# Designing a minibinder against a Leifsonia DUF4326 domain-containing protein

Target sequence: MLARYPCPYPSEEHPHHVQLSRRAGWRKPENTVVVARPSKWGNPFPLSEYGRDHAIAAFRAMLEDPSTRAALEYPEPEEIREELAGKNLACWCPLDQPCHADVLLEAANGGANED

Starting binder: QLSEREKLRIAAEKLERYERILAKRPKSPKERRLLKPFKFFAIQFRKGKFNYEHFEFFEKDVKRVQ

Predicted structure:
């Protein structure tokens, strides 16, 4: 059943991509999960200067296919929802650039119908 | 201009070669990072879901570790 009645209260803090920093004094915000390698949430496809969009497209394709997801030992959609729903996702990618964190946000919070 | 059939034949030959390269031991850290992308492309190839353009970007990373 598609959602016919979207929430009338926009989340003040929709789960979002957070950029990791090495600056002194920086701390990971509360309610935030790191999704950069070597975490199990990392993108197994290398991000190169010429391949960011393709690495993210490959990540999305891997996540959408149960056989490749299993072969790459990536967490199942149920685990993604259980652990990441409602959480900010932190990665090294600049906030104005595409990131696999965006794919995980979709899968955890609202993209469950992509199957 | 290569047809889709010719691209797939070439990709099959390359996948076999890369499998041999990535099966050798010991592996550098860069080579270890290519194992999962390689598994993905190999599986997609066998399932008829292979994307040649995405594979070409993966090949650039393989060439950089050779």

All structures and binding outcomes here are computed predictions, not measurements.

## Helix contacts around the target's Phe45 and His54

Q: Trial 1 makes A12K + R20K + H54F. Binder Ala12 and Arg20, in helix 1, have no steady target contact; binder His54, in helix 3, touches target His54 and Ala57. What follows?

A: Predicted binding is improved, making this the best design so far. Phe54 meets target His54 and Ala58, while binder Lys49 loses its salt bridge to target Asp65. Better nonpolar packing may explain the gain, though no mutation is isolated.

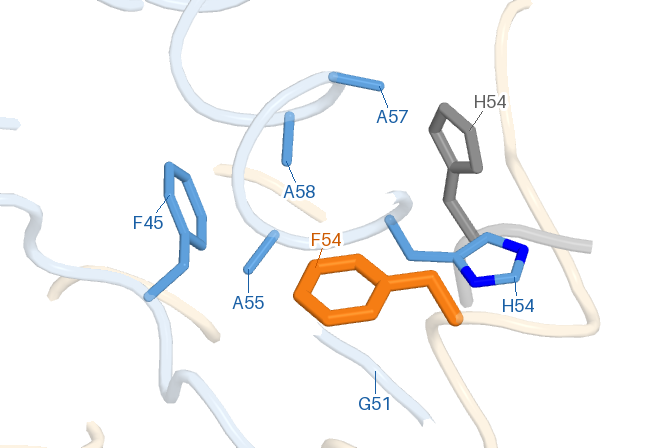
H54F near target His54 and Ala58, with the old side chain gray, the new one orange and target residues blue. Each close-up shows one of several predicted models, with close polar atoms joined by dashes; some don't hold up in repeat predictions, and the text doesn't count them.

Q: Binder Lys36, in helix 2, touches target Pro44 and Leu72 and hydrogen-bonds to the latter's backbone. How does K36R fare in trial 2?

A: It ranks worse and is dropped. Arg36 forms a salt bridge with target Glu73, which apparently does not repay the loss of lysine's contacts.

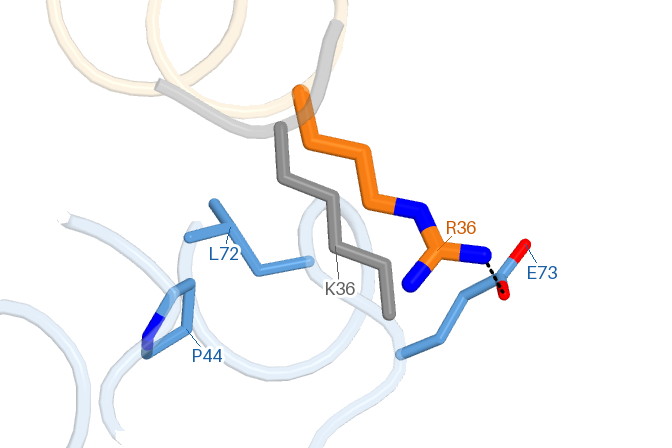
K36R with target Pro44, Leu72 and Glu73.

Q: Trial 3 makes F40K + F54L. Binder Phe40, in helix 2, nestles among target Phe45, Ala58, Ala61, Met62, Thr68 and Leu72; Phe54 touches target His54 and Ala58. What happens?

A: Predicted affinity falls sharply, and no reliable pose emerges. Burying a charge in that largely nonpolar pocket is a plausible cause, but Leu54 may contribute.

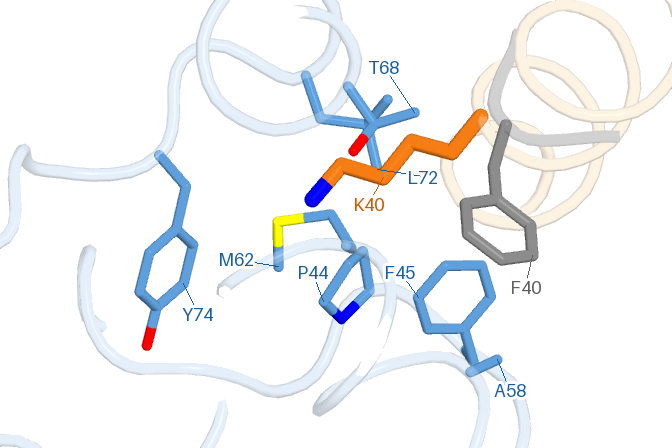
F40K, laid onto the earlier design's pose, near target Phe45, Met62 and Leu72.

Q: In helix 2, binder Ile43 touches target Thr68, and Lys47 pairs with target Asp65 and hydrogen-bonds to Ser67. What does trial 4, I43F + K47H, do?

A: Predicted binding is weaker, and the binder's placement is uncertain. The bulkier Phe43 may fit poorly, but its effect cannot be separated from that of His47.

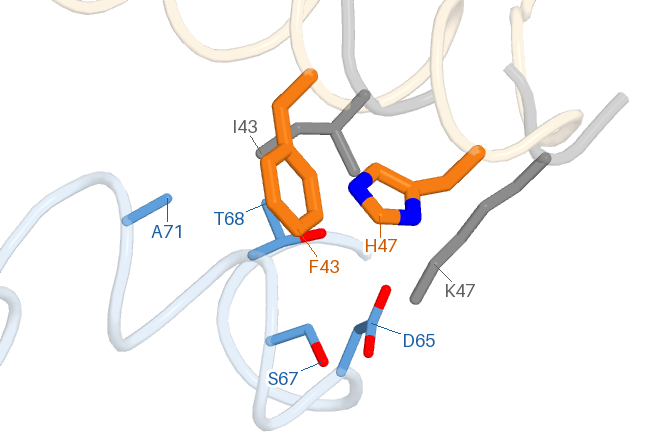
I43F + K47H near target Asp65, Ser67 and Thr68.

Q: Binder Phe57, in helix 3, lies against target Tyr50, Gly51 and His54. What comes of F57L in trial 5?

A: Predicted affinity rises, and Leu57 is carried forward. It keeps the Tyr50 and His54 contacts, and binder Phe54 now also reaches target Phe45 and Tyr50. The smaller side chain may let the helix settle better.

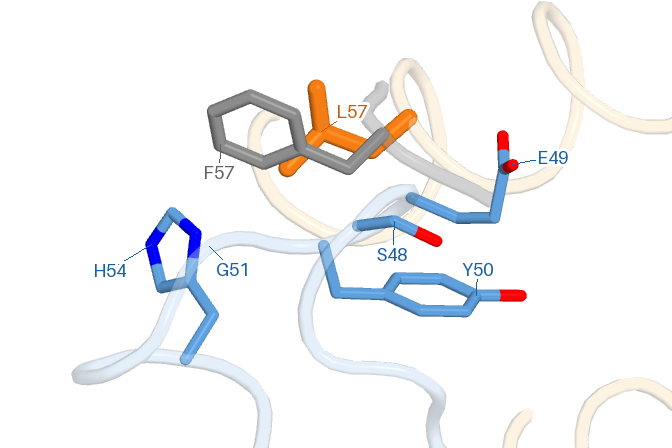
F57L with target Tyr50, Gly51 and His54.

Q: Trial 6 combines K47F + F54I + L57N, replacing the binder's link to target Asp65 and Ser67 and two residues touching target Tyr50 and His54. What is the result?

A: Predicted binding is greatly reduced, with no dependable model of the complex. Weakened nonpolar packing could be responsible, though no single mutation can be blamed.

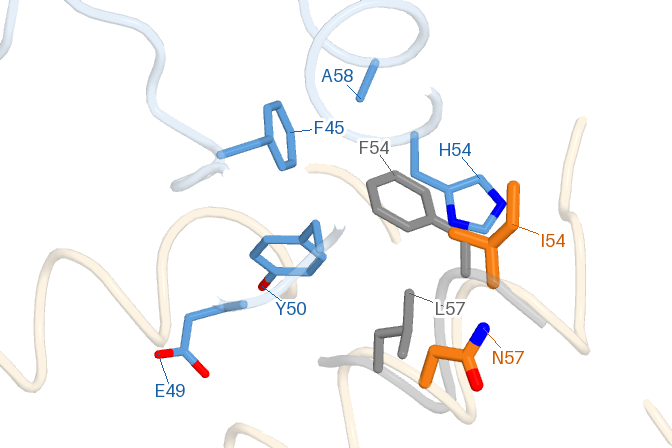
F54I and L57N, laid onto the earlier design's pose, near target Tyr50 and His54.

Q: Trial 7 makes K36R + P37I. Binder Lys36 contacts target Pro44 and Leu72, and Pro37 touches target Phe45. How does the pair do?

A: It ranks better, and both mutations are kept. Arg36 touches target Leu72 and pairs with Glu73, Ile37 spans target Phe45 and Tyr50, and binder Asp61 gains a hydrogen bond to Tyr50. Since K36R alone hurt an earlier design, Ile37 may drive the gain through added nonpolar surface and a more regular helix, but it is never tested alone.

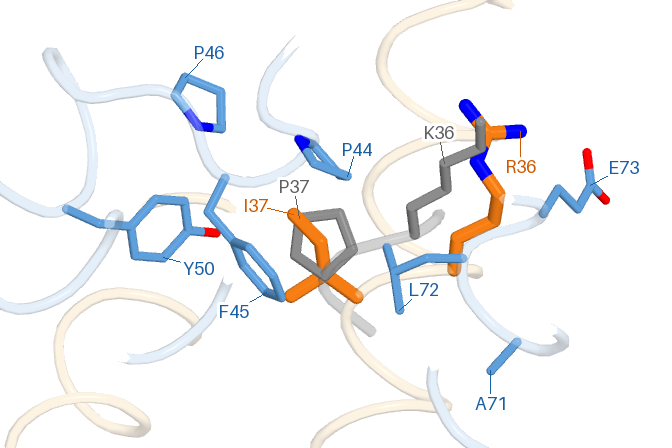
K36R + P37I near target Phe45, Tyr50, Leu72 and Glu73.

Q: Binder Arg32, in helix 2, has no lasting target contact. Does R32K matter in trial 8?

A: Predicted binding is essentially unchanged, so Arg32 stays. Lysine keeps the charge and likewise stays clear of the target.

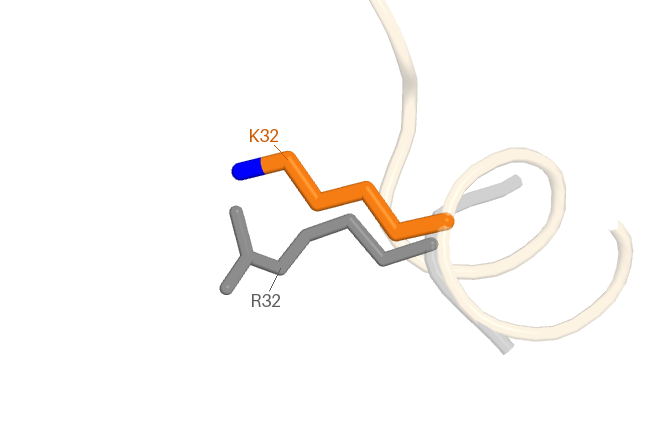
R32K, with no target residue close enough to be drawn.

Q: Binder Phe54 touches target Phe45, Tyr50, His54 and Ala58. What does F54I do in trial 9?

A: It is predicted to impair binding and is set aside. Ile54 misses Phe45, and binder Ile37 and Asp61 lose contact with Tyr50. The shorter, branched side chain probably lacks the necessary reach.

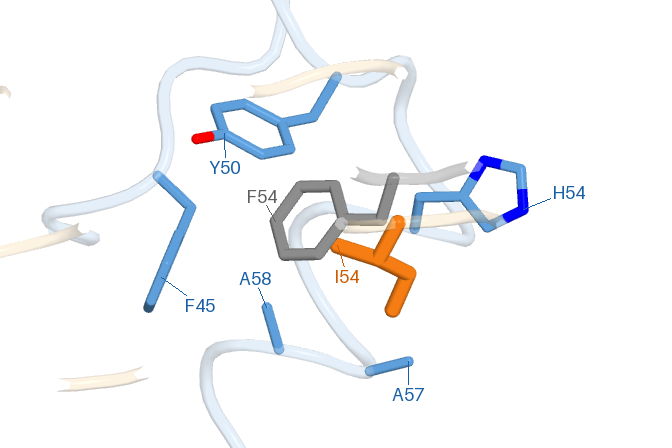
F54I with target Phe45, Tyr50, His54 and Ala58.

## The target's acidic residues and the Phe40 pocket

Q: Binder Arg64, in helix 3, forms a salt bridge with target Glu49. What about R64K in trial 10?

A: The design ranks about the same, and Arg64 remains. Lys64 makes the same bridge, suggesting that either positive side chain serves.

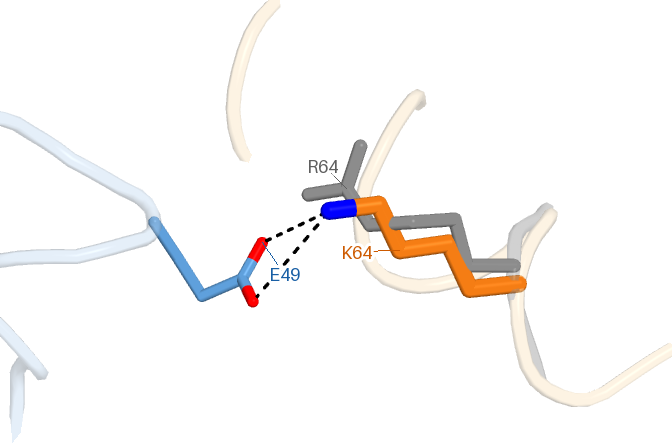
R64K with target Glu49.

Q: Trial 11 makes F40L + K47E. Binder Phe40 fills the pocket by target Phe45, Ala58 and Met62; Lys47 bonds to target Asp65 and Ser67. What follows?

A: Predicted binding is much weaker. Leu40 retains target Phe45, Thr68 and Leu72 but loses Ala58 and Met62. Glu47 keeps the Ser67 hydrogen bond but sits near the like-charged Asp65. An underfilled pocket, repulsion or both could outweigh the salt bridges gained elsewhere.

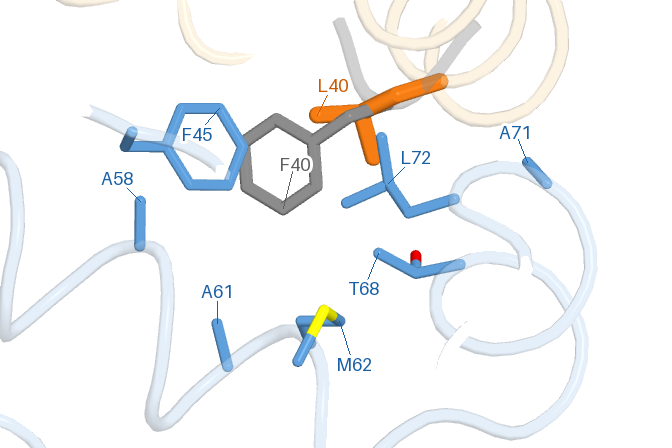
F40L near target Phe45, Ala58, Met62 and Leu72.

Q: Binder Asp61, in helix 3, hydrogen-bonds to target Tyr50 and sits against the like-charged Glu49. How does D61E fare in trial 12?

A: Predicted affinity holds roughly steady, so Asp61 stays. Glu61 preserves both the hydrogen bond and the likely repulsion.

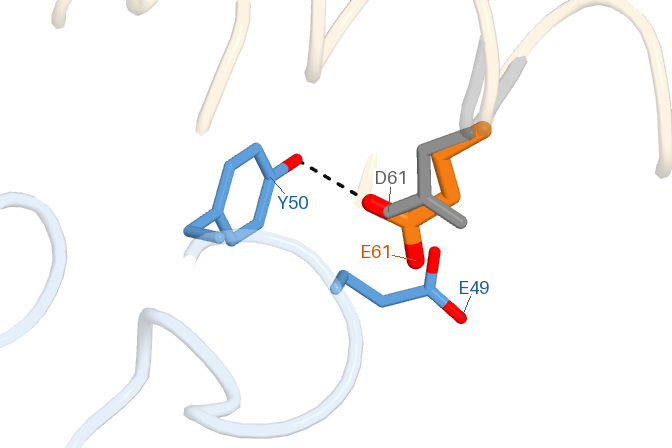
D61E with target Glu49 and Tyr50.

Q: Binder Leu34, in helix 2, grazes target Tyr50, and Glu53, in helix 3, brushes target His54. What does trial 13, L34F + E53F, bring?

A: It ranks far worse. Phe53 rests against target His54, but Phe34 finds no steady partner, and binder Ile37 and Asp61 lose hold of Tyr50. The added bulk may disturb the neighboring packing.

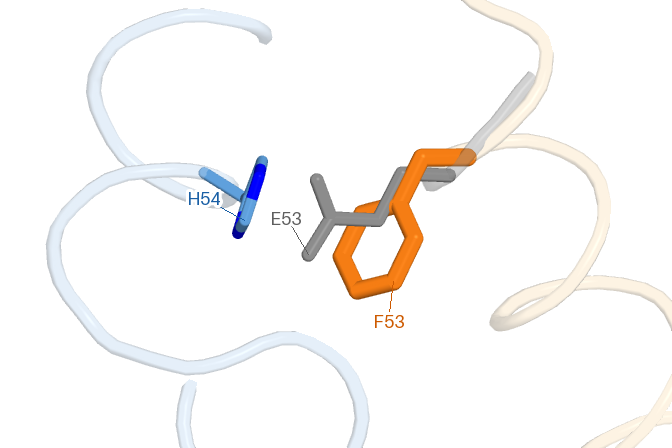
E53F with target His54.

Q: Trial 14 makes E31I + D61N. Binder Glu31, in helix 2, has no steady target contact; Asp61 adjoins target Glu49 and Tyr50. What happens?

A: Predicted binding is stronger, and this becomes the best design so far. Asn61 keeps the Tyr50 hydrogen bond without a negative charge, and binder Arg33 replaces Arg64 as Glu49's salt-bridge partner. Relieved repulsion is the likely reason, although Ile31, still away from the target, may contribute.

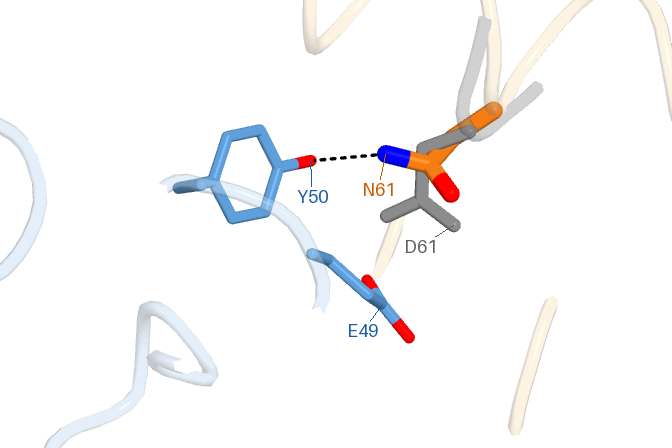
D61N with target Glu49 and Tyr50.

## The rim and the core

Q: Binder Ile43 lies against target Ser67 and Thr68, while Glu53 skims target His54. How does I43L + E53Y do in trial 15?

A: Predicted affinity drops steeply, and the pose cannot be trusted. This is another large loss involving an aromatic residue at binder position 53, but leucine's different shape could also matter.

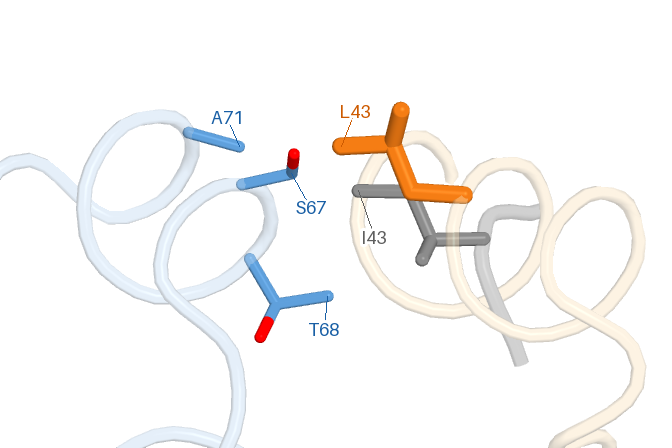
I43L with target Ser67, Thr68 and Ala71.

Q: Trial 16 makes L34T + R36Y. Binder Leu34 grazes target Tyr50, and Arg36 lies along target Leu72 and Glu73. What is the effect?

A: Predicted binding is greatly reduced. Thr34 has no steady contact, Tyr36 only brushes target Ala71, Leu72 and Glu73, and binder Arg33 loses its bridge to Glu49. A rigid, neutral ring may suit this acidic edge poorly, and threonine may weaken the helix.

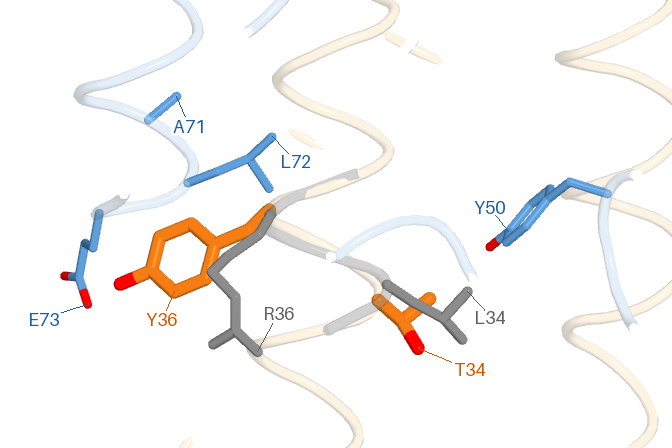
L34T + R36Y near target Tyr50, Leu72 and Glu73.

Q: Binder Phe58, in helix 3, makes only glancing contact with target Tyr50. What does F58L do in trial 17?

A: It ranks worse, so Phe58 stays. Leu58 brushes Tyr50 too, leaving the loss unexplained by target contacts.

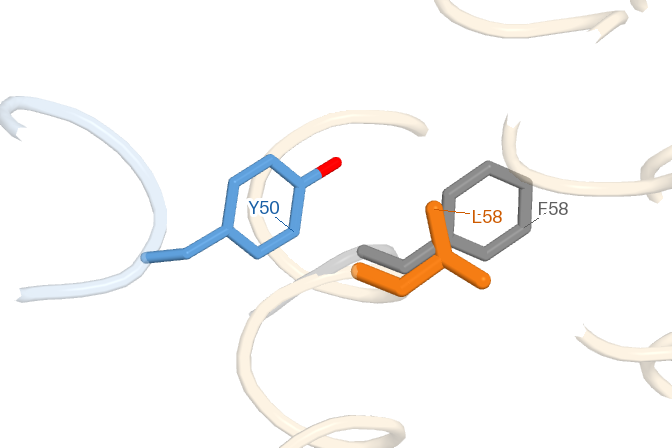
F58L with target Tyr50.

Q: Trial 18 makes K47E + F54M. Binder Lys47 bonds to target Asp65 and Ser67; Phe54 touches target Phe45, Tyr50, His54 and Ala58. What results?

A: Predicted binding is about unchanged, and neither mutation is kept. Met54 preserves the ring's contacts, probably through its length and flexibility. Glu47 loses both bonds, so these may be dispensable unless Met54 compensates. That points toward F40L as the main problem in trial 11.

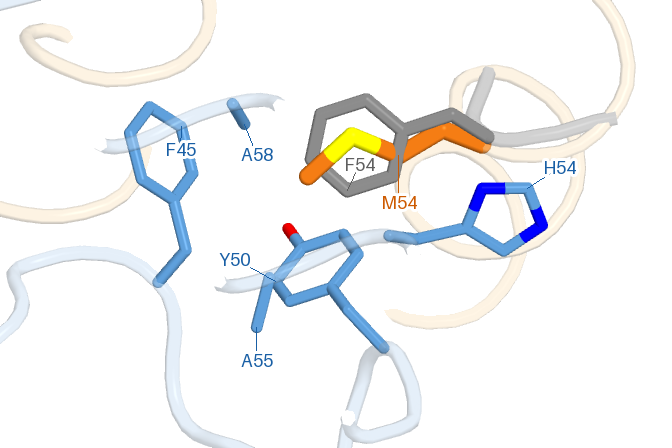
F54M with target Phe45, Tyr50, His54 and Ala58.

Q: Binder Phe40 occupies its pocket by target Phe45 and Met62, and loop residue Asn51 grazes target His54. How does F40L + N51P fare in trial 19?

A: It ranks far worse, with no credible placement on the target. Leucine may again underfill the pocket, though proline could also distort the loop.

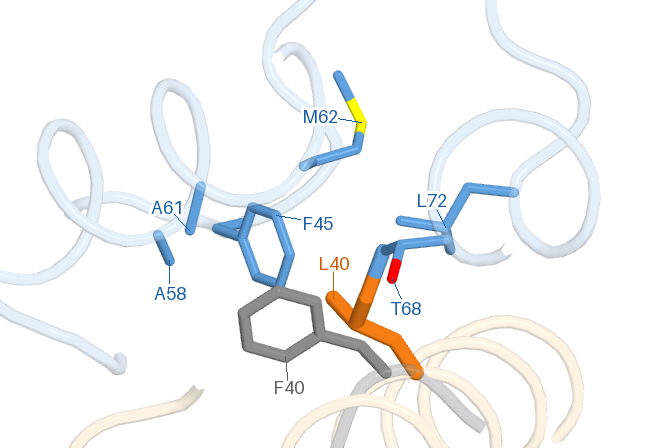
F40L near target Phe45, Ala58, Met62 and Leu72.

## What the target wants from a binder

The overall best design comes from trial 14. It carries A12K + R20K + E31I + K36R + P37I + H54F + F57L + D61N, has a confidently modelled interface and ranks far better than the start.

Final binder: QLSEREKLRIAKEKLERYEKILAKRPKSPKIRRLLRIFKFFAIQFRKGKFNYEFFELFEKNVKRVQ

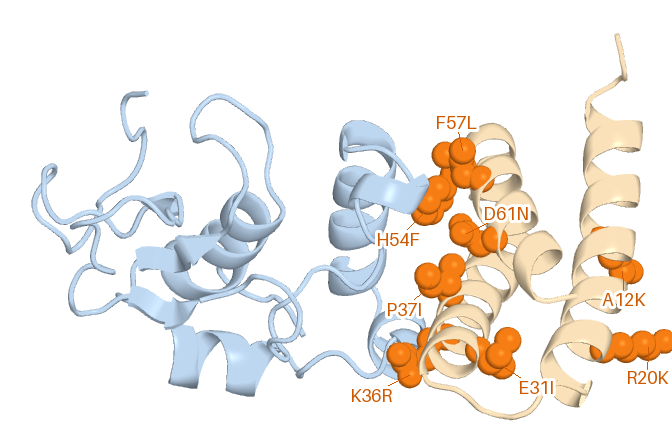
The final complex, with the target pale blue, the binder pale orange and side chains that differ from the start as orange spheres.

The predictions favor a nonpolar core on binder helices 2 and 3. Phe40 fills the pocket between target Phe45, Met62 and Leu72; every variant replacing it ranks far worse, though each carries another mutation. Position 54 suits phenylalanine, or possibly methionine, long enough to reach target Phe45. Ile37 and Leu57 add aliphatic contact with target Tyr50, and Ile43 covers target Ser67 and Thr68.

At the rim, the predictions favor a neutral hydrogen-bonding residue at binder position 61, with positive Arg33 near target Glu49 and Arg36, paired with Ile37, near target Glu73. Lys47's bridge to target Asp65 appears less essential.

They disfavor isoleucine at binder position 54 and leucine at 58. More tentatively, since these changes come only in combinations, they argue against smaller or charged residues at 40, aromatic residues at 36 or 53, and replacing Leu34 or Ile43.